The target was a DUF2190 family protein from Rhizobiaceae. Its site combined a largely nonpolar helical stretch near the N-terminus with neighbouring strands and loops bearing both aliphatic and charged side chains.

Target sequence: MIDYGGLLLAPLYDVYGVPAILTLDDIDATTADLTAIDKTAGVAVGDNIAVGTVEPGAVIRLSELIAAGLTRESLDGATITFSGNVWRVASHHPKPVPSGEAAGEIILILELQ

The starting design was a 64-residue minibinder with three helices: YNRRFRGHYARLREAFRERGLESHLPELDRAFERFVRDVERDPGGVIEYNDAFAAVVVELLRAA

Predicted complex (target, then binder):
Amino acid sequence: MIDYGGLLLAPLYDVYGVPAILTLDDIDATTADLTAIDKTAGVAVGDNIAVGTVEPGAVIRLSELIAAGLTRESLDGATITFSGNVWRVASHHPKPVPSGEAAGEIILILELQ
Amino acid sequence: YNRRFRGHYARLREAFRERGLESHLPELDRAFERFVRDVERDPGGVIEYNDAFAAVVVELLRAA
Repeated sequence: MIDYGGLLLAPLYDVYGVPAILTLDDIDATTADLTAIDKTAGVAVGDNIAVGTVEPGAVIRLSELIAAGLTRESLDGATITFSGNVWRVASHHPKPVPSGEAAGEIILILELQ
Repeated sequence: YNRRFRGHYARLREAFRERGLESHLPELDRAFERFVRDVERDPGGVIEYNDAFAAVVVELLRAA
């Protein structure tokens, strides 16, 4: 089997990713640097999010959370900062690799702070 | 964008060659070119287009 994270995901994030800072909802406000795919352009902003419209979002890699010593649950209540905006992580949803391997992506649904 | 993806693609192509999957390279190449064209036309869909490309990769590995 091939290295999906290294051969398919890493190129995607290298070309299209933006630097982002994840700030956890914990006492210390722990931060982690990661790369996100920005899905906020071309979406409706404000209350349109709640009525079946395209929601502002981002996609990140599970491997970057693991490398920072974090889990998907660390995203609960967190914020993510990229491109000059601070976004609250409203929800997060696993996006596994097509081969079923654990090193997949996480879809973030975002709300502008 | 196009040029940077092609540089990365060379590594995936070599991984297929190393595994004896040279007979699948024409189909892999066509899927990659489709991915590049789709992203050039609609960069906002890049995740979905990469998923489609990745699905072809997985299928070719299973067929081997």

All structures and binding outcomes described here came from computation, not from experiment.

In round 1, V58I left predicted binding about the same. Val58, in helix 3 of the binder, lay against target Ser99, and isoleucine also reached target Tyr4 and Pro98. The wider contact brought no clear benefit, so the starting design remained the baseline.

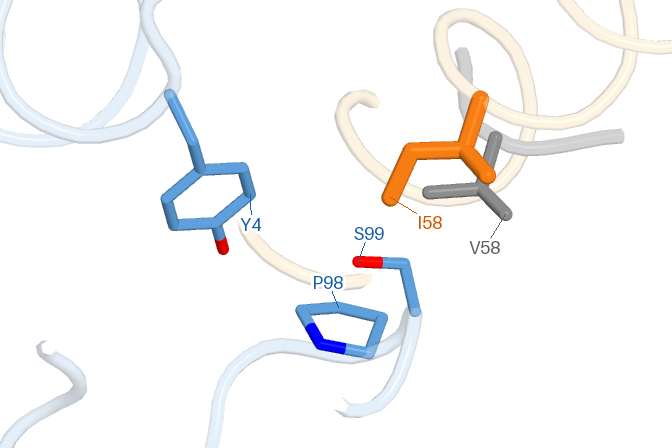
V58I beside target Tyr4, Pro98 and Ser99, with the old side chain in gray, the new one in orange and target residues in blue. In every panel, a dashed line is a polar contact in that particular model; the text goes by what most predictions agree on, which may be fewer bonds.

Round 2 tested V57A, which performed on a par with the baseline in silico. Alanine preserved this helix 3 position's contact with target Leu8, while binder Ala54 gained contact with that leucine and binder Val58 with target Tyr4. These additions may have offset the smaller side chain. The mutation was not kept.

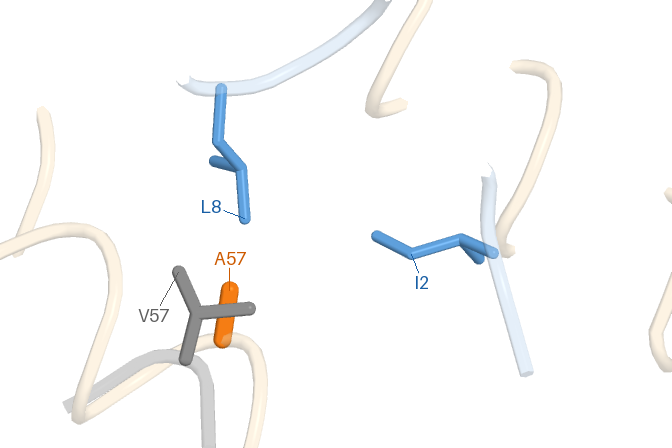
V57A with target Ile2 and Leu8.

V57R, in round 3, gave a far poorer predicted binder. Valine had rested on target Leu8, but the arginine variant could not be placed reliably on the target. Since valine and alanine both served, a long, charged side chain probably fitted badly into this nonpolar contact. Val57 stayed.

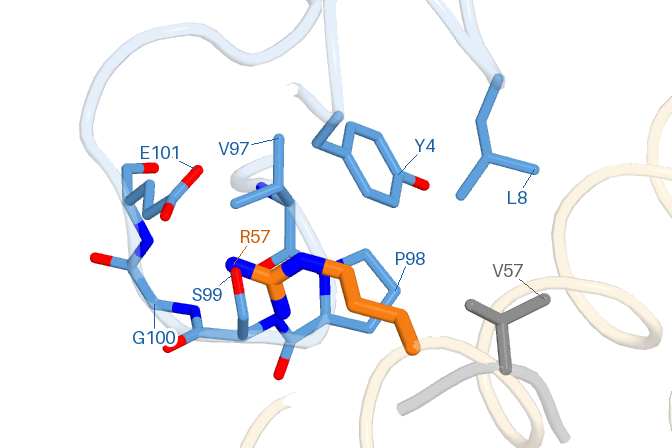
The V57R variant laid onto the earlier design's pose, with target Tyr4, Leu8 and Val97 through Glu101.

In round 4, V46F weakened predicted binding and was set aside. Val46, early in binder helix 3, had nestled against target Leu12 and Tyr16. The phenylalanine variant had no dependable binding geometry, so crowding by the larger ring was only a plausible explanation.

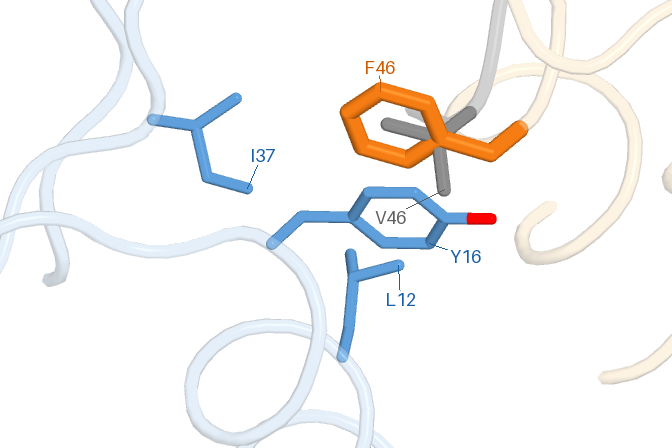
V46F with target Leu12, Tyr16 and Ile37.

Round 5 introduced L61Y, and the design was predicted to bind more tightly. Near the end of binder helix 3, leucine had touched target Ile2, whereas tyrosine covered both Met1 and Ile2. Binder Ala54 and Val58 also picked up target Leu8 and Tyr4, respectively, although binder Arg19 lost its contact with target Ile2 and its hydrogen bond to the Met1 backbone. The same Ala54 and Val58 contacts had appeared in round 2 without a net gain, which pointed to the broad aromatic ring as the likelier cause. L61Y entered the baseline.

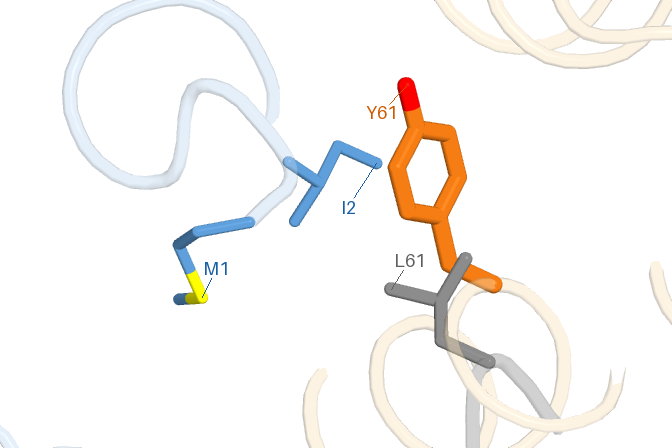
L61Y with target Met1 and Ile2.

The round 6 variant, F5M, outperformed that baseline in silico. Phe5 in binder helix 1 had contacted target Leu12, Val15 and Tyr16; methionine kept Val15 and exchanged the others for Pro11. Binder Val46 also lost target Leu12, binder Ala54 lost target Leu8, and binder Asn50 lost a hydrogen bond to the Leu8 backbone. A flexible side chain may have settled more easily against the target helix, but the contacts alone did not explain the gain. F5M was carried forward.

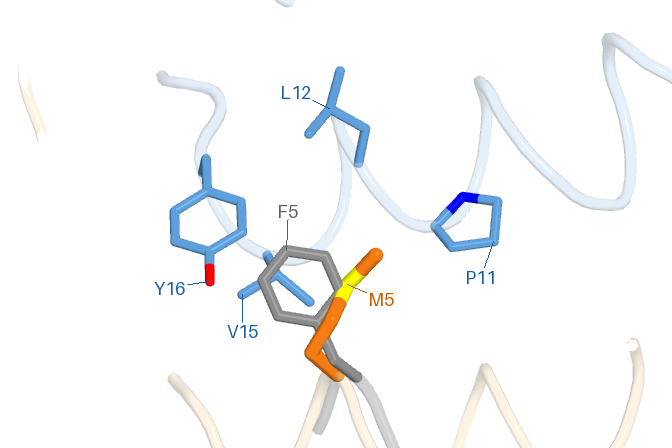
F5M with target Pro11, Leu12, Val15 and Tyr16.

With Y1S in round 7, the design was far more likely to bind, by the model. The binder's N-terminal tyrosine had leaned on target Val15 and Tyr16, while serine only grazed Val15. Lost contact was no obvious reason for so large a gain, though a bulky ring at the chain end may have hindered the seating of helix 1. The baseline became Y1S/F5M/L61Y.

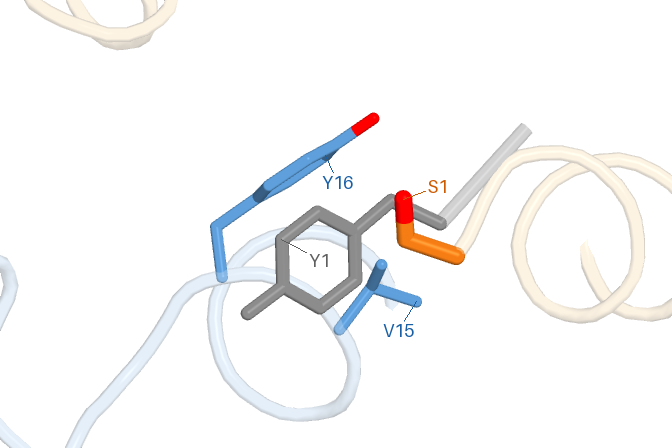
Y1S with target Val15 and Tyr16.

Round 8 tried M5I, with no appreciable change in predicted binding. Isoleucine retained methionine's contacts with target Pro11 and Val15 and added Tyr16. Phenylalanine had also reached Tyr16, so touching that ring from binder position 5 seemed to offer little. Met5 was retained.

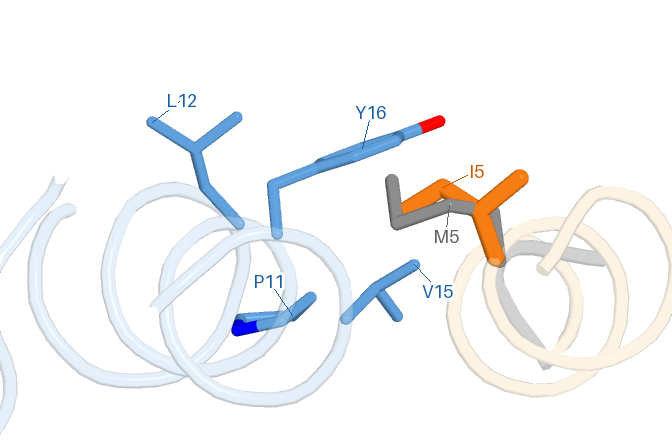
M5I with target Pro11, Leu12, Val15 and Tyr16.

In round 9, the F35I variant was predicted to bind far more weakly and was dropped. Phe35 in binder helix 2 had met target Tyr16, and with isoleucine the binder's placement became uncertain. The shorter, β-branched residue may have removed useful aromatic packing or disturbed the binder's own helical bundle.

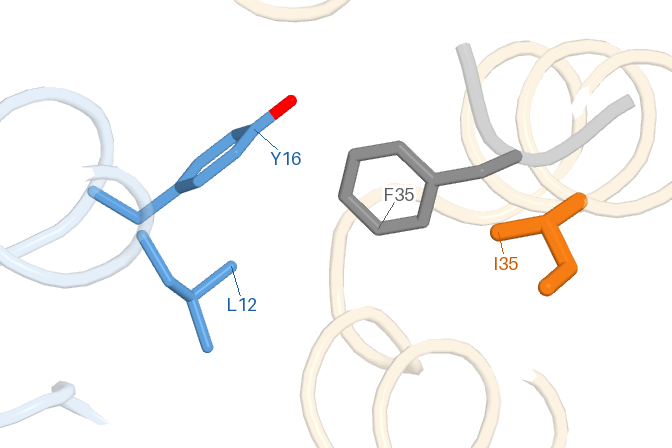
F35I with target Leu12 and Tyr16.

I47V, in round 10, produced a comparable predicted binder. From binder helix 3, both side chains reached Ile37 and Val59 on the target's strands, suggesting that this nonpolar patch did not need isoleucine's extra carbon. The baseline kept Ile47.

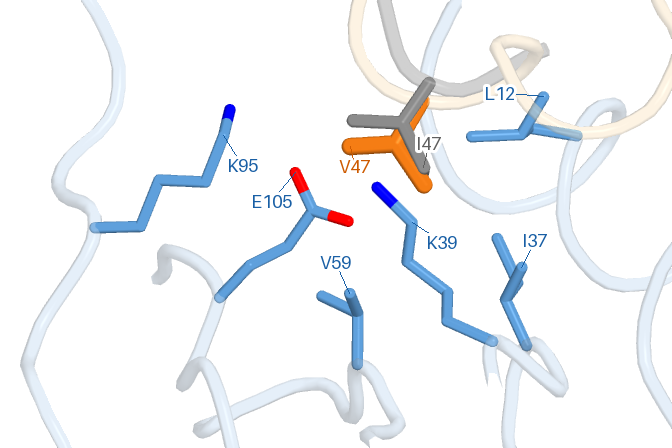
I47V with target Ile37, Val59 and nearby residues, including Leu12 and Lys39.

Predicted binding also held steady with N50S in round 11. Asparagine and serine each touched target Leu12 from binder helix 3, so the amide appeared dispensable. The mutation was not adopted.

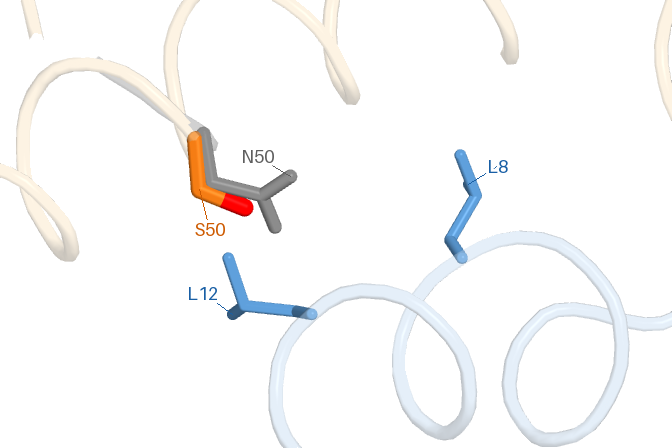
N50S with target Leu8 and Leu12.

In round 12, F16Y underperformed by a wide margin in silico. Phe16 in binder helix 1 had only brushed target Ile2, and tyrosine made no consistent contact with the target. So small a difference at the interface did not account for the loss; the added hydroxyl may instead have been poorly accommodated within the binder. Phe16 stayed.

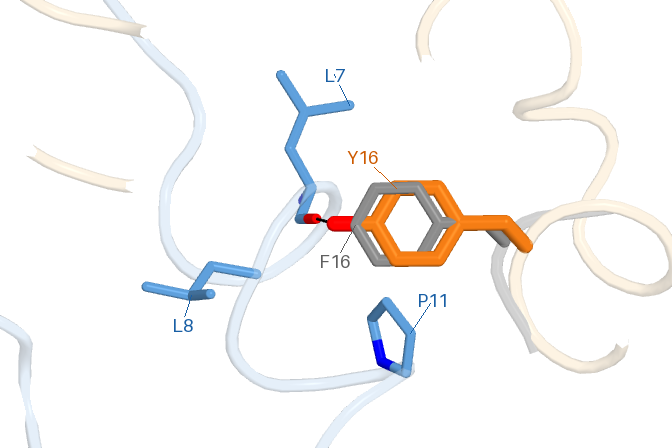
F16Y, with the old binder laid onto the new pose, beside target Leu7, Leu8 and Pro11.

Round 13 brought A15W, which was about as likely to bind as the baseline, by the model. Ala15 in binder helix 1 had scarcely reached target Leu7, whereas tryptophan lay against both Ile2 and Leu7. Binder Asn50 and Tyr61 also gained hydrogen bonds to the target backbone at Leu8 and Met1, respectively. The richer contacts conferred no evident advantage, and alanine was kept.

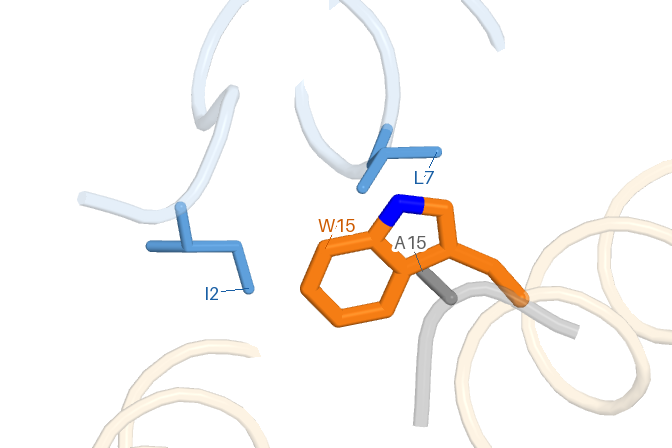
A15W with target Ile2 and Leu7.

F35Y, in round 14, roughly matched the baseline in silico and was not taken up. Binder Phe35 had packed against target Tyr16, while tyrosine made only glancing contact with Leu12 and Tyr16. Set beside F35I, this suggested that an aromatic ring in helix 2 mattered more than close contact with the target, perhaps because it supported the fold.

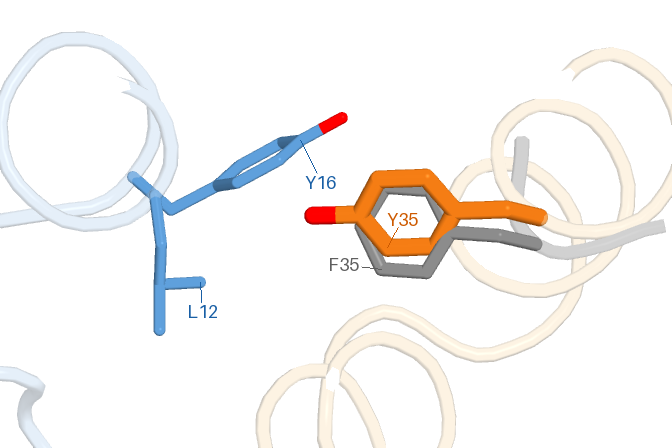
F35Y with target Leu12 and Tyr16.

In round 15, E22A made little difference to predicted binding. Neither glutamate nor alanine at this position in binder helix 2 engaged the target persistently, consistent with the neutral result. Glu22 remained.

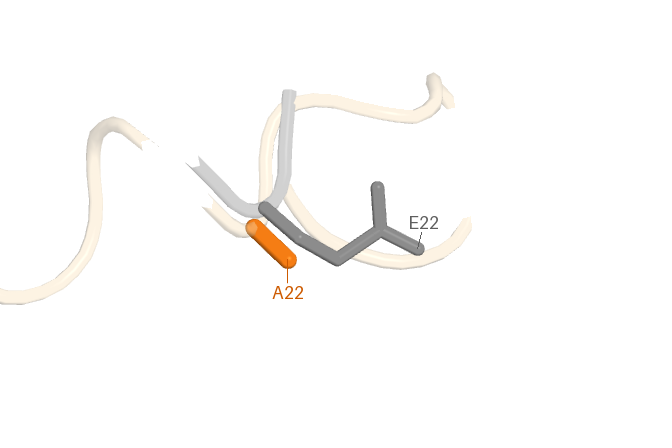
E22A, with no target residue near enough to be drawn.

Round 16 tested L12M, and predicted binding was essentially unchanged. Binder Leu12 in helix 1 had contacted target Leu7, and methionine extended to target Leu8 as well. Either nonpolar side chain appeared adequate, and the baseline stood.

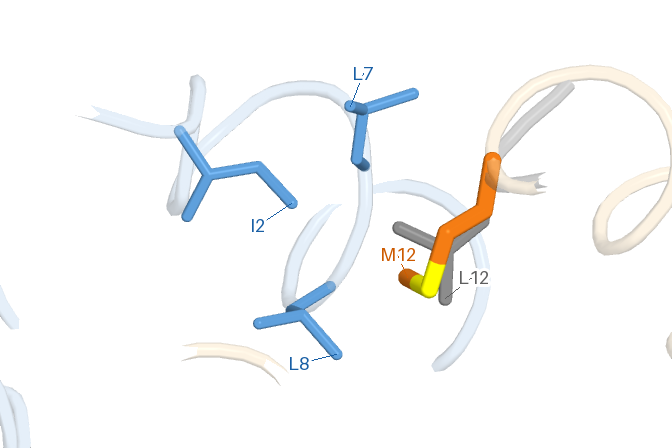
L12M with target Ile2, Leu7 and Leu8.

The best design overall was Y1S/F5M/L61Y, a far better predicted binder than the start, with a confidently modelled interface.

Its sequence was: SNRRMRGHYARLREAFRERGLESHLPELDRAFERFVRDVERDPGGVIEYNDAFAAVVVELYRAA

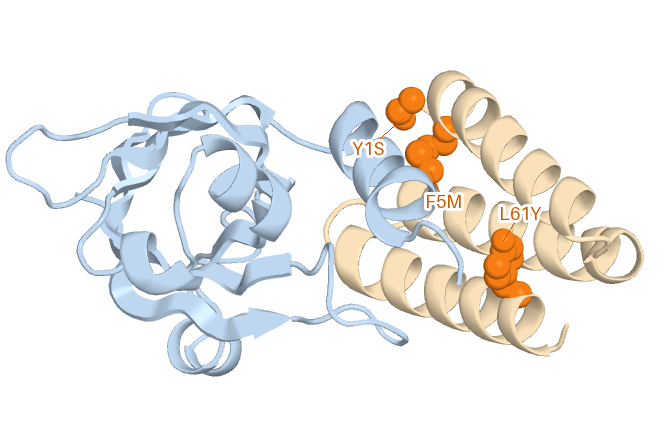
The whole final complex, with the target in pale blue, the binder in pale orange and side chains that differ from the start as orange spheres.

The predictions favored a binder that covered the target's nonpolar helical stretch with mostly hydrophobic side chains. From binder helix 1, Met5 met target Pro11 and Val15, while Arg11 and Leu12 met target Leu7. Binder Phe35, Val39 and Val46 gathered around target Tyr16. Along helix 3, binder Ile47 covered target Ile37 and Val59, binder Phe53 and Val57 met target Leu8, and binder Ala54 and Val58 met target Tyr4. Polar pairs completed the interface: binder Arg4 and His8 with target Asp14, binder Glu48 and the Gly44 backbone with target Lys39, and binder Asp51 with target Lys95. These pairs were never mutated, so their importance remained untested.

Among the binder positions varied, the model preferred a small serine to tyrosine at 1, methionine or isoleucine to phenylalanine at 5, and tyrosine to leucine at 61, against the target's N-terminus. It also favored an aromatic ring at 35, phenylalanine at 16, and compact nonpolar residues at 46 and 57, while positions 12, 47, 50 and 58 tolerated conservative changes. The choices to avoid, by these predictions, were arginine at 57, phenylalanine at 46, isoleucine at 35 and tyrosine at 16. Simply touching more of the target was no reliable route to stronger predicted binding.